Substitutions in an antibody Fv against a DUF2653 family protein

The target is a DUF2653 family protein from Aneurinibacillus: MKLYFSEQDIIDSCCVFAARQHGCHPEDMEVDLQFHPDQGVHANVRSRLEHAWFHEQDLVDSIAFYLVEYHCFISEHLKVDLTFSEPNGIGAEIIVA

The starting Fv, with heavy and light chains each numbered sequentially: VH: EVQLVQSGAEVKKPGASVKVSCKASGYTFTDYYIYWVRQAPGQGLEWIGEIDPENGNANFNEKFKSRATLTVDTSTSTAYLELSSLRSEDTAVYYCARLDGDGYWGQGTLVTVSS VL: DIQMTQSPSSLSASVGDRVTITCKASQNIYSLLAWFQQKPGKAPKGLIYSASNLLSGVPSRFSGSGSGTDFTLTISSLQPEDFATYYCQQHDSDSGTFGQGTKVEIK

Folding the sequences together gives this model.
């Protein structure tokens, strides 16, 4: 089975994961996804006055966490690949075994 | 400055209930979960449960689910743990905490259960 | 339930030694792991959140690493005030379970 995450789906996943890391609410998080040709997809995650950077593994973990917690997937069965294209922007493909 | 100040020590008999308070200050109380953890003498830390002060929703360790109640009073920025049907093995120091991100802990409340 | 297993249960070390404590989760917990220090008669104190992020005011000799199931707390040069019991805690599920603790003693 194959799933596709839009940019907003990735943002929502990051908000949920970051809120769990900080023991607070997803709606208090602001996420800015970015793409660099040399480093791939990153996110700036903001809470109050603090900033953190999510790199590729943090984004993969966010998506997996979201799928496991909200949609009853099993993390060991997920393969997450971040994608970027000029017309569609940032996304992700998830292969479910 | 973030502070979590707990109520004083309690001595209880088996079968009784105890209610421990945790008054928060120095931050917006409804923004962060409150965690409850206990530590029996000479033992490690044991998670009891957590509560979201914004909506009152709580999650519990299965071990405590039938006997523990977590509540909040947002007007006083205070969280409460109530543990019923006490047994001698419930003798422990009970902590409230904001664990993730900042690692703030209350000073602890000793609850002694003895006949 | 997620089980957290710390190694070792205790260790003896000298001031200046490099100390490594490990924590293993029974399932993938991503980076949702915290480290705490506790001295006798005191409440625990946070050291690290999200596996590797040092809390404010924690000395830089403390570091954390790992993701998934295997995590490490390292003290690069042990100081007298570092003799304590260390706990890991997972935050992936609603259970919030702790490891059994690692006691670091003076040699």
């Amino acid at each position: 089975m194959k799933l596709y995450f839009s940019e907003q789906d990735i943002i929502d996943s990051c908000c949920v994961f970051a809120a769990r890391q900080h023991g607070c609410h997803p709606e208090d998080m602001e996420v800015d996804l970015q793409f660099h040709p040399d480093q791939g997809v990153h996110a700036n995650v903001r809470s109050r006055l603090e900033h953190a950077w999510f790199h590729e593994q943090d984004l993969v973990d966010s998506i997996a966490f979201y799928l496991v917690e909200y949609h009853c997937f099993i993390s060991e069965h997920l393969k997450v690949d971040l994608t970027f294209s000029e017309p569609n922007g940032i996304g992700a493909e998830i292969i479910v075994a | 400055e973030v502070q979590l100040v707990q109520s004083g020590a309690e001595v209880k008999k088996p079968g009784a209930s105890v209610k421990v308070s945790c008054k928060a200050s120095g931050y917006t109380f409804t923004d962060y979960y409150i965690y409850w953890v206990r530590q029996a003498p000479g033992q490690g830390l044991e998670w009891i449960g957590e509560i979201d002060p914004e909506n009152g929703n709580a999650n519990f360790n299965e071990k405590f689910k039938s006997r523990a109640t977590l509540t909040v009073d947002t007007s006083t920025s205070t969280a409460y743990l109530e543990l019923s049907s006490l047994r001698s093995e419930d003798t422990a120091v009970y902590y409230c905490a904001r664990l993730d991100g900042d690692g703030y802990w209350g000073q602890g409340t000793l609850v002694t259960v003895s006949s | 339930d997620i089980q957290m297993t710390q190694s070792p249960s205790s260790l003896s070390a000298s001031v200046g030694d490099r100390v490594t404590i490990t924590c293993k989760a029974s399932q993938n917990i991503y980076s949702l792991l915290a480290w705490f220090q506790q001295k006798p008669g005191k409440a625990p104190k946070g050291l690290i959140y999200s596996a590797s992020n040092l809390l404010s005011g924690v000395p830089s000799r403390f570091s954390g690493s790992g993701s998934g199931t295997d995590f490490t707390l390292t003290i690069s040069s042990l100081q007298p005030e570092d003799f304590a019991t260390y706990y890991c805690q997972q935050h992936d599920s609603d259970s919030g379970t702790f490891g059994q603790g690692t006691k670091v003693e003076i040699k």

Every structure and outcome described here is a model's prediction, and none comes from an experiment.

1. Should the binder carry heavy aspartate 31 to glutamate, light tyrosine 30 to tryptophan and light serine 31 to isoleucine, its predicted affinity will fall sharply. In the starting design, light Tyr30 in CDR-L1 rests against target Phe17, Asp61, Ala64, Phe65 and Ser75, all in helices, with light Ser31 at the edge of that patch. Heavy Asp31 in CDR-H1 makes a backbone hydrogen bond to target His25. The variant cannot be placed reliably, so crowding by the larger side chains is only a possible cause. The starting sequence remains the working design.

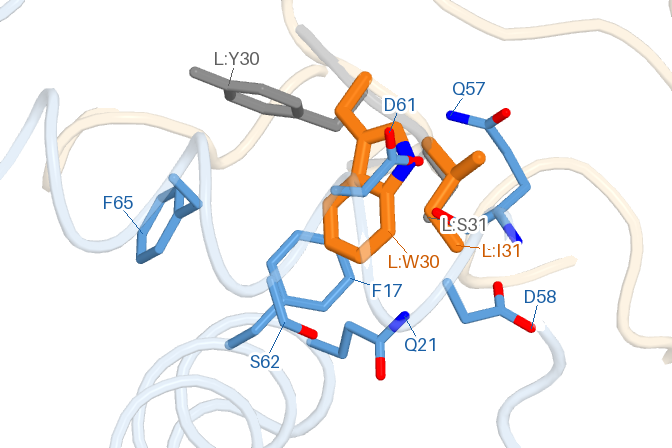
Light tyrosine 30 to tryptophan and serine 31 to isoleucine, overlaid on the earlier pose, with old side chains gray, new ones orange, and target residues including Phe17, Asp61 and Phe65 blue. Each close-up shows one of several predicted models, with close polar atoms joined by dashes; the discussion ignores those that don't recur across predictions.

2. The variant with heavy aspartate 31 to serine, heavy glutamate 54 to lysine and light histidine 91 to phenylalanine is predicted to bind more tightly than the working design. In CDR-H2, heavy Glu54 lies near the like charge of target Glu27. Lysine forms a salt bridge there instead and still leans on target His25, though the hydrogen bond to it goes. Heavy Ser31 keeps its backbone bond to target His25 while removing a negative charge near target Asp28. Light Phe91 in CDR-L3 retains the backbone bond to target Arg20. Relief of charge repulsion is a plausible explanation, although no substitution is tested alone. All three enter the working design.

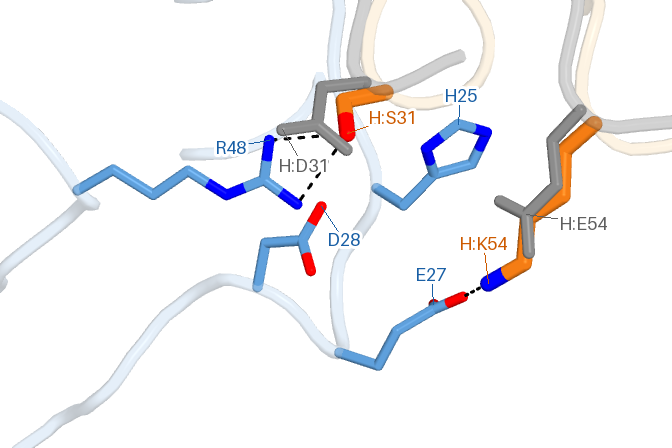
Heavy aspartate 31 to serine and glutamate 54 to lysine, beside target His25, Glu27 and Asp28.

3. Introduced together, light serine 31 to asparagine, phenylalanine 91 to threonine and aspartate 92 to tyrosine are a large setback for predicted binding. Light Asn31 gains a hydrogen bond to target Gln21. Light Tyr92 removes a charge near target Glu69, meets target Phe65 and makes a backbone bond to target Arg20. However, light Thr91 only grazes that arginine, heavy Glu50 loses its salt bridge to it, and heavy Ser31 loses its bond to target His25. These losses seem to outweigh the local gains, and nothing is kept.

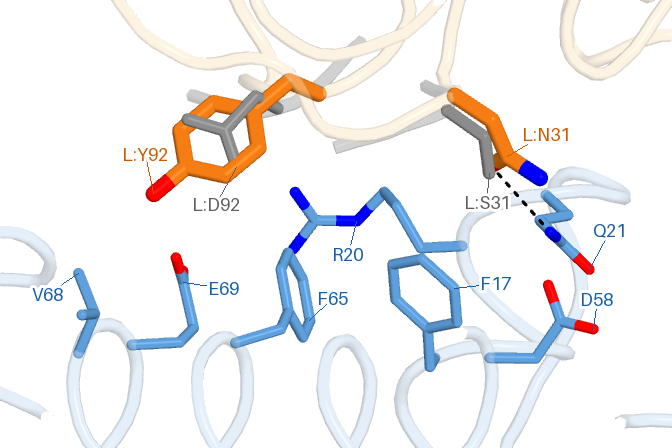
Light aspartate 92 to tyrosine and serine 31 to asparagine, with target Arg20, Gln21, Phe65 and Glu69.

4. This trial looks at light tyrosine 30 to isoleucine and leucine 32 to valine. Predicted call: reduces binding. Light Ile30 covers the same target residues as the tyrosine and adds Val68. In the same loop, light Leu32 spans target Phe17, Arg20, Gln21 and Phe65, whereas the shorter valine reaches only the phenylalanines. New contacts elsewhere, including a hydrogen bond from heavy Tyr35 to target Arg20, do not compensate. The smaller side chains may fill this surface less well. The working design stands.

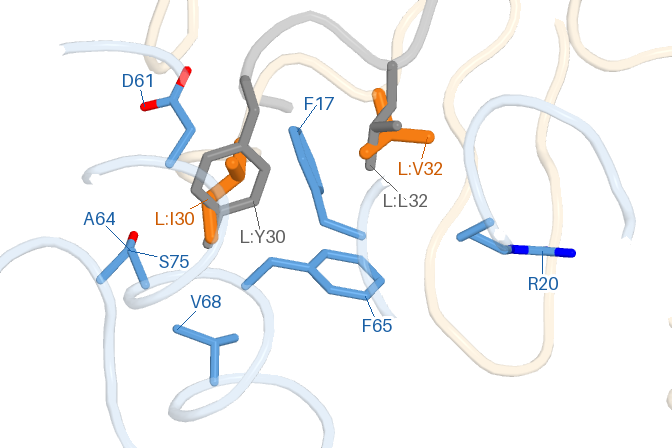
Light tyrosine 30 to isoleucine and leucine 32 to valine, against target Phe17, Arg20, Phe65 and Val68.

5. Should the binder carry heavy tyrosine 32 to histidine and aspartate 100 to glutamine, its predicted affinity will rise. Heavy His32 in CDR-H1 lies against target Cys24, as the tyrosine does. In CDR-H3, heavy Gln100 keeps the aspartate's contact with target His22 and extends to Gly23, where the target's helix gives way to a loop. A longer, neutral side chain may suit this junction, though the histidine could also contribute. Both substitutions are carried forward.

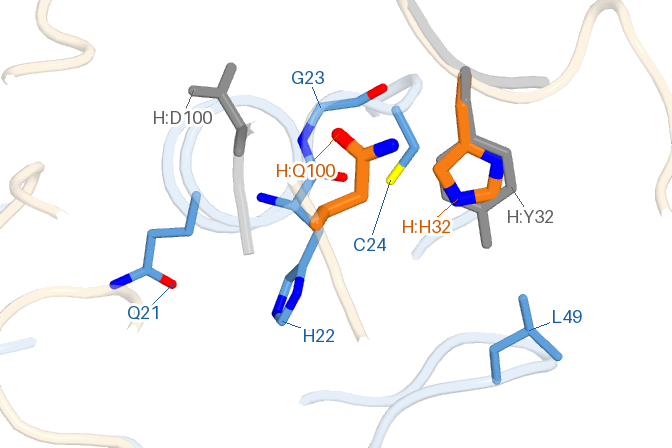
Heavy aspartate 100 to glutamine and tyrosine 32 to histidine near target His22, Gly23 and Cys24, with the earlier binder overlaid on the variant's pose.

6. The variant with heavy serine 31 to alanine, heavy tyrosine 33 to histidine and light tyrosine 30 to glutamate is expected to bind far less tightly than the working design. Heavy Ser31 makes only marginal contact by now, but heavy Tyr33 sits on target Gly23 and shares a backbone-to-backbone hydrogen bond with it. No dependable pose emerges for the variant. One likely liability is light Glu30, which would put a negative charge on a largely hydrophobic patch beside target Asp61. The set is dropped.

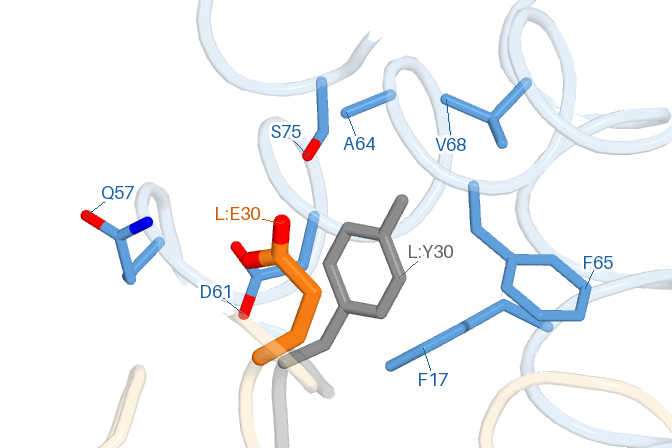
Light tyrosine 30 to glutamate, overlaid on the earlier pose near target Phe17, Asp61, Ala64 and Phe65.

7. Introduced into this binder, heavy serine 31 to asparagine, histidine 32 to tyrosine and aspartate 52 to asparagine are a major setback for computed binding. Heavy Asp52 in CDR-H2 presses against target His25 and hydrogen-bonds to it, and a neutral amide may be a poorer partner for that ring. Heavy Tyr32 is a less likely cause of so large a drop, since earlier designs accommodate it. The variant's placement is too uncertain to confirm either idea, and the working design is unchanged.

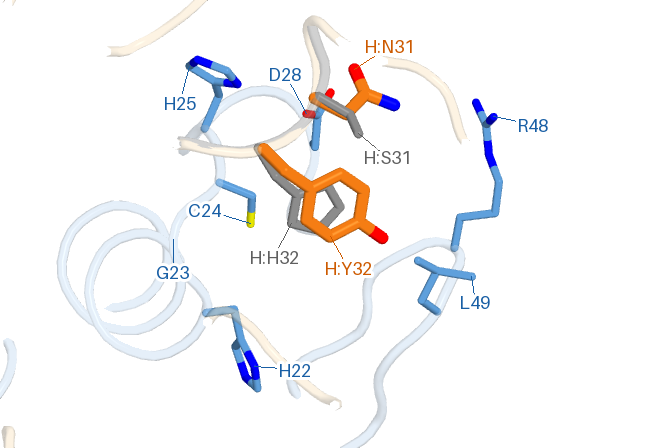
Heavy histidine 32 to tyrosine and serine 31 to asparagine, overlaid on the earlier pose near target Cys24, His25 and Asp28.

8. This trial looks at heavy serine 31 to leucine, light tyrosine 30 to phenylalanine and light tyrosine 49 to methionine. Predicted call: greatly reduces binding. The Fv shifts on the target. Light Phe30 leaves the helical patch for target His25, light framework position 49 trades target His22 for Leu49, and heavy Leu31 finds target Trp53. The added hydrophobic character may encourage this other arrangement, but the shift obscures what each substitution costs. None is retained.

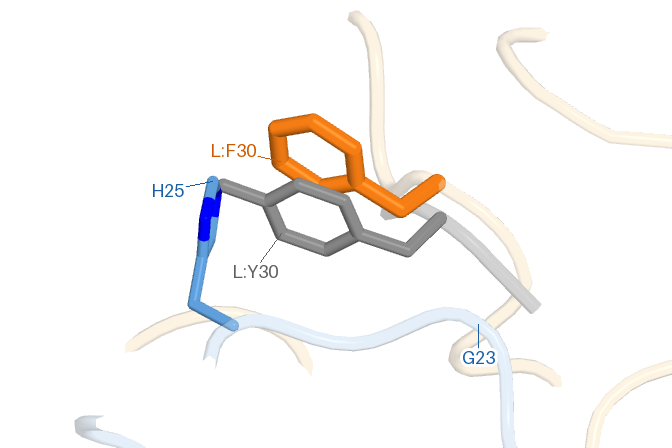
Light tyrosine 30 to phenylalanine near target Gly23 and His25, with the earlier binder overlaid on the variant's pose.

9. Should the binder carry heavy glutamine 100 to histidine, light leucine 32 to isoleucine and light tyrosine 49 to histidine, its modelled affinity will fall. Heavy His100 gives up target Gly23 but contacts target Gln21 and bonds to its backbone, and light Ser31 also gains a bond to that glutamine. Light Ile32 keeps the leucine's partners. Light His49, however, scarcely reaches target His22, on which the tyrosine rests. The lost packing may matter more than the added hydrogen bonds. The working design stays as it is.

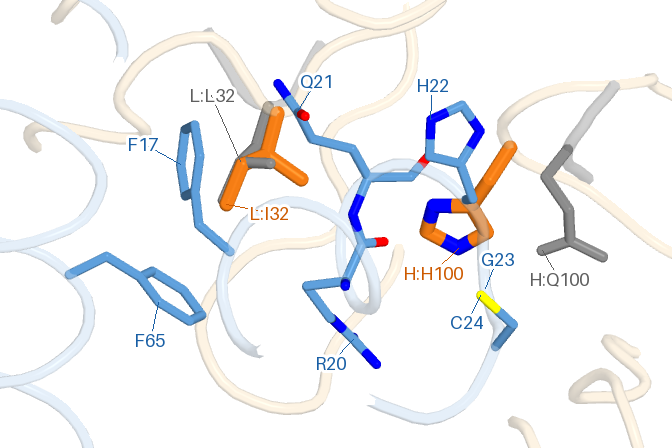
Light leucine 32 to isoleucine and heavy glutamine 100 to histidine, with target Phe17, Gln21, His22 and Gly23.

10. The variant with light aspartate 92 to proline and serine 95 to leucine is predicted to bind much less tightly than the working design. Light position 92 has little contact before or after. Light Ser95, though, makes a backbone hydrogen bond to target Arg20, and the leucine holds no lasting contact. Light Leu32 also loses its contact with that arginine, and light Ser93 its bond to target Glu69. Proline's restricted backbone or leucine's bulk may reshape CDR-L3. Neither is kept.

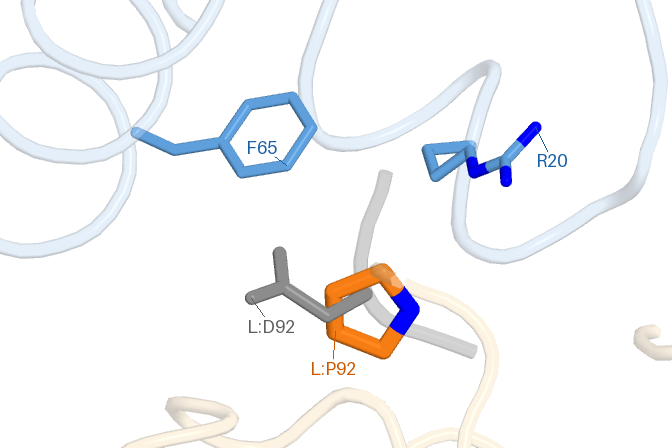
Light aspartate 92 to proline, beside target Arg20 and Phe65.

11. Introduced as a pair, light tyrosine 30 to asparagine and leucine 32 to asparagine are a severe setback for predicted binding. Both original side chains cover target Phe17 and Phe65, and the variant has no trustworthy pose. Small polar amides are probably poor replacements against these aromatic rings, since they bury less surface and are costly to pull out of water. The working design keeps tyrosine and leucine.

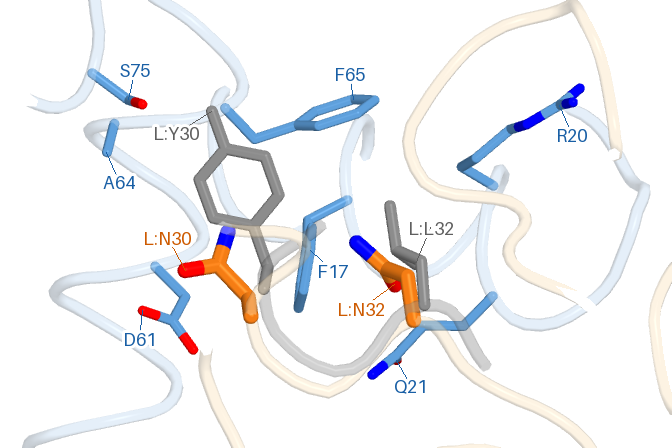
Light tyrosine 30 and leucine 32 each to asparagine, overlaid on the earlier pose near target Phe17, Arg20, Gln21 and Phe65.

12. This trial looks at heavy lysine 54 to aspartate and light phenylalanine 91 to tyrosine. Predicted call: strongly reduces binding. Heavy Asp54 still touches target His25 but cannot form the salt bridge with target Glu27. Light Tyr91 keeps the backbone bond to target Arg20 and adds contact with target Gln21, yet light Ser93 and Ser95 lose their respective bonds to target Glu69 and Arg20. As in trial 2, positive charge appears to suit heavy position 54, though the CDR-L3 losses may share responsibility. Both substitutions are discarded.

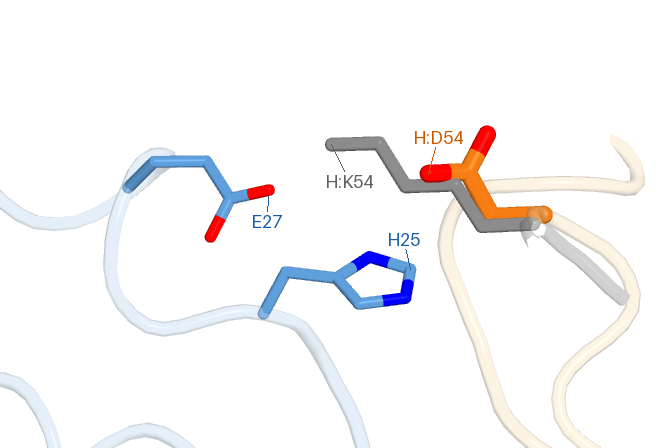
Heavy lysine 54 to aspartate, beside target His25 and Glu27.

13. Should the binder carry light phenylalanine 91 to leucine, its predicted affinity will fall. The backbone bond from this position to target Arg20 survives, but light Ser93 again loses its bond to target Glu69, and light Ser95 its bond to target Arg20. Here the cost belongs to a single substitution. Phenylalanine may hold CDR-L3 in a shape that positions its neighbors, which would also fit the results with threonine and tyrosine. Light Phe91 stays.

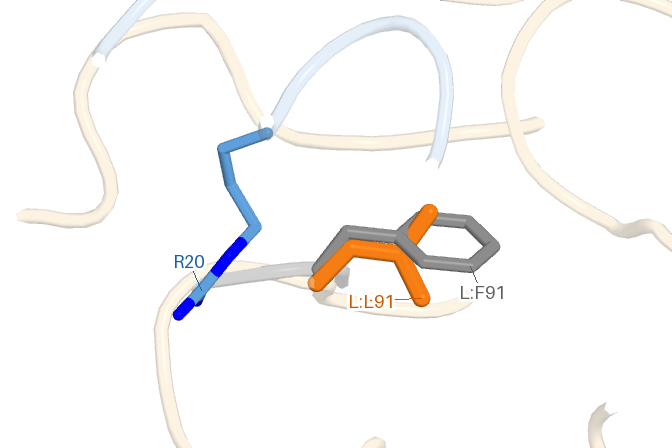
Light phenylalanine 91 to leucine, beside target Arg20.

14. The variant with heavy serine 31 to threonine, light tyrosine 49 to lysine and light serine 50 to alanine is expected to bind far less tightly than the working design. It adopts another pose, without the contacts of light Tyr49 with target His22 and of light Ser50, in CDR-L2, with target Gln21. Light Lys49 instead meets target Leu49 and forms a salt bridge with target Glu50, while light Ala50 only brushes them. Heavy Thr31 engages target Arg46 and Trp53. These contacts apparently cannot replace the original interface, and the working design stands.

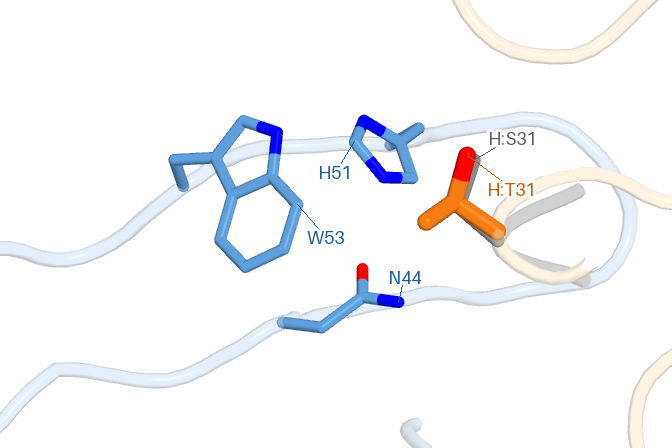
Heavy serine 31 to threonine near target Asn44, His51 and Trp53, with the earlier binder overlaid on the variant's pose.

15. Introduced into this binder, heavy tyrosine 35 to histidine is an improvement for predicted binding. Heavy Tyr35 in CDR-H1 only skims target Arg20 and Gly23, and the histidine has no persistent target contact, so its own contacts do not explain the gain. Heavy Gln100, however, acquires a hydrogen bond to the backbone of target Arg20. The smaller ring may give CDR-H3 room to settle. The substitution joins the working design.

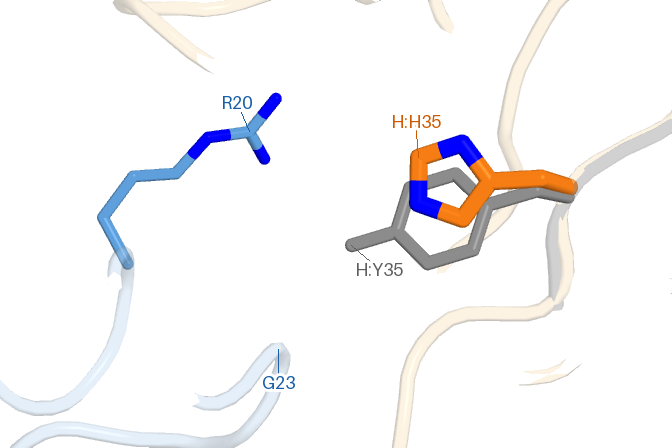
Heavy tyrosine 35 to histidine, near target Arg20 and Gly23.

The best design carries heavy Ser31, His32, His35, Lys54 and Gln100 with light Phe91. Its interface is modelled with confidence, and it is predicted to bind far better than the start.

Final sequence: VH: EVQLVQSGAEVKKPGASVKVSCKASGYTFTSHYIHWVRQAPGQGLEWIGEIDPKNGNANFNEKFKSRATLTVDTSTSTAYLELSSLRSEDTAVYYCARLQGDGYWGQGTLVTVSS VL: DIQMTQSPSSLSASVGDRVTITCKASQNIYSLLAWFQQKPGKAPKGLIYSASNLLSGVPSRFSGSGSGTDFTLTISSLQPEDFATYYCQQFDSDSGTFGQGTKVEIK

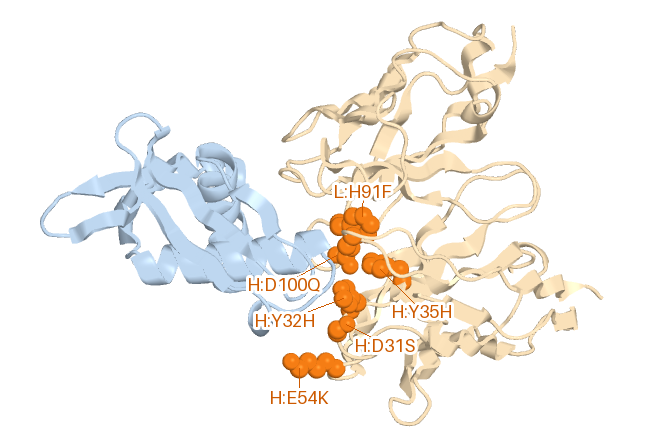
The whole final complex, with the target pale blue, the binder pale orange and side chains that differ from the start as orange spheres.

On the target's helical patch around Phe17 and Phe65, the predictions favor aromatic and aliphatic cover from light Tyr30 and Leu32. They also favor light Tyr49 against target His22. Even conservative replacements at these positions fare worse, although each comes with other substitutions. Target Arg20 is best surrounded by a salt bridge from heavy Glu50, backbone bonds from light Phe91 and Ser95, and a bond from heavy Gln100 to its own backbone. Single substitutions support phenylalanine over leucine at light 91 and histidine over tyrosine at heavy 35, both apparently acting through other binder residues.

Along target Gly23 to Asp28, the favored arrangement has heavy Tyr33 on the glycine, heavy Asp52 bonded to target His25, a positive side chain at heavy 54 facing target Glu27, and a small neutral serine at heavy 31. The predictions argue against acidic residues opposite target Glu27 and Asp28, small polar or charged residues on the phenylalanine patch, and substitutions that gain a local contact while loosening the network around target Arg20.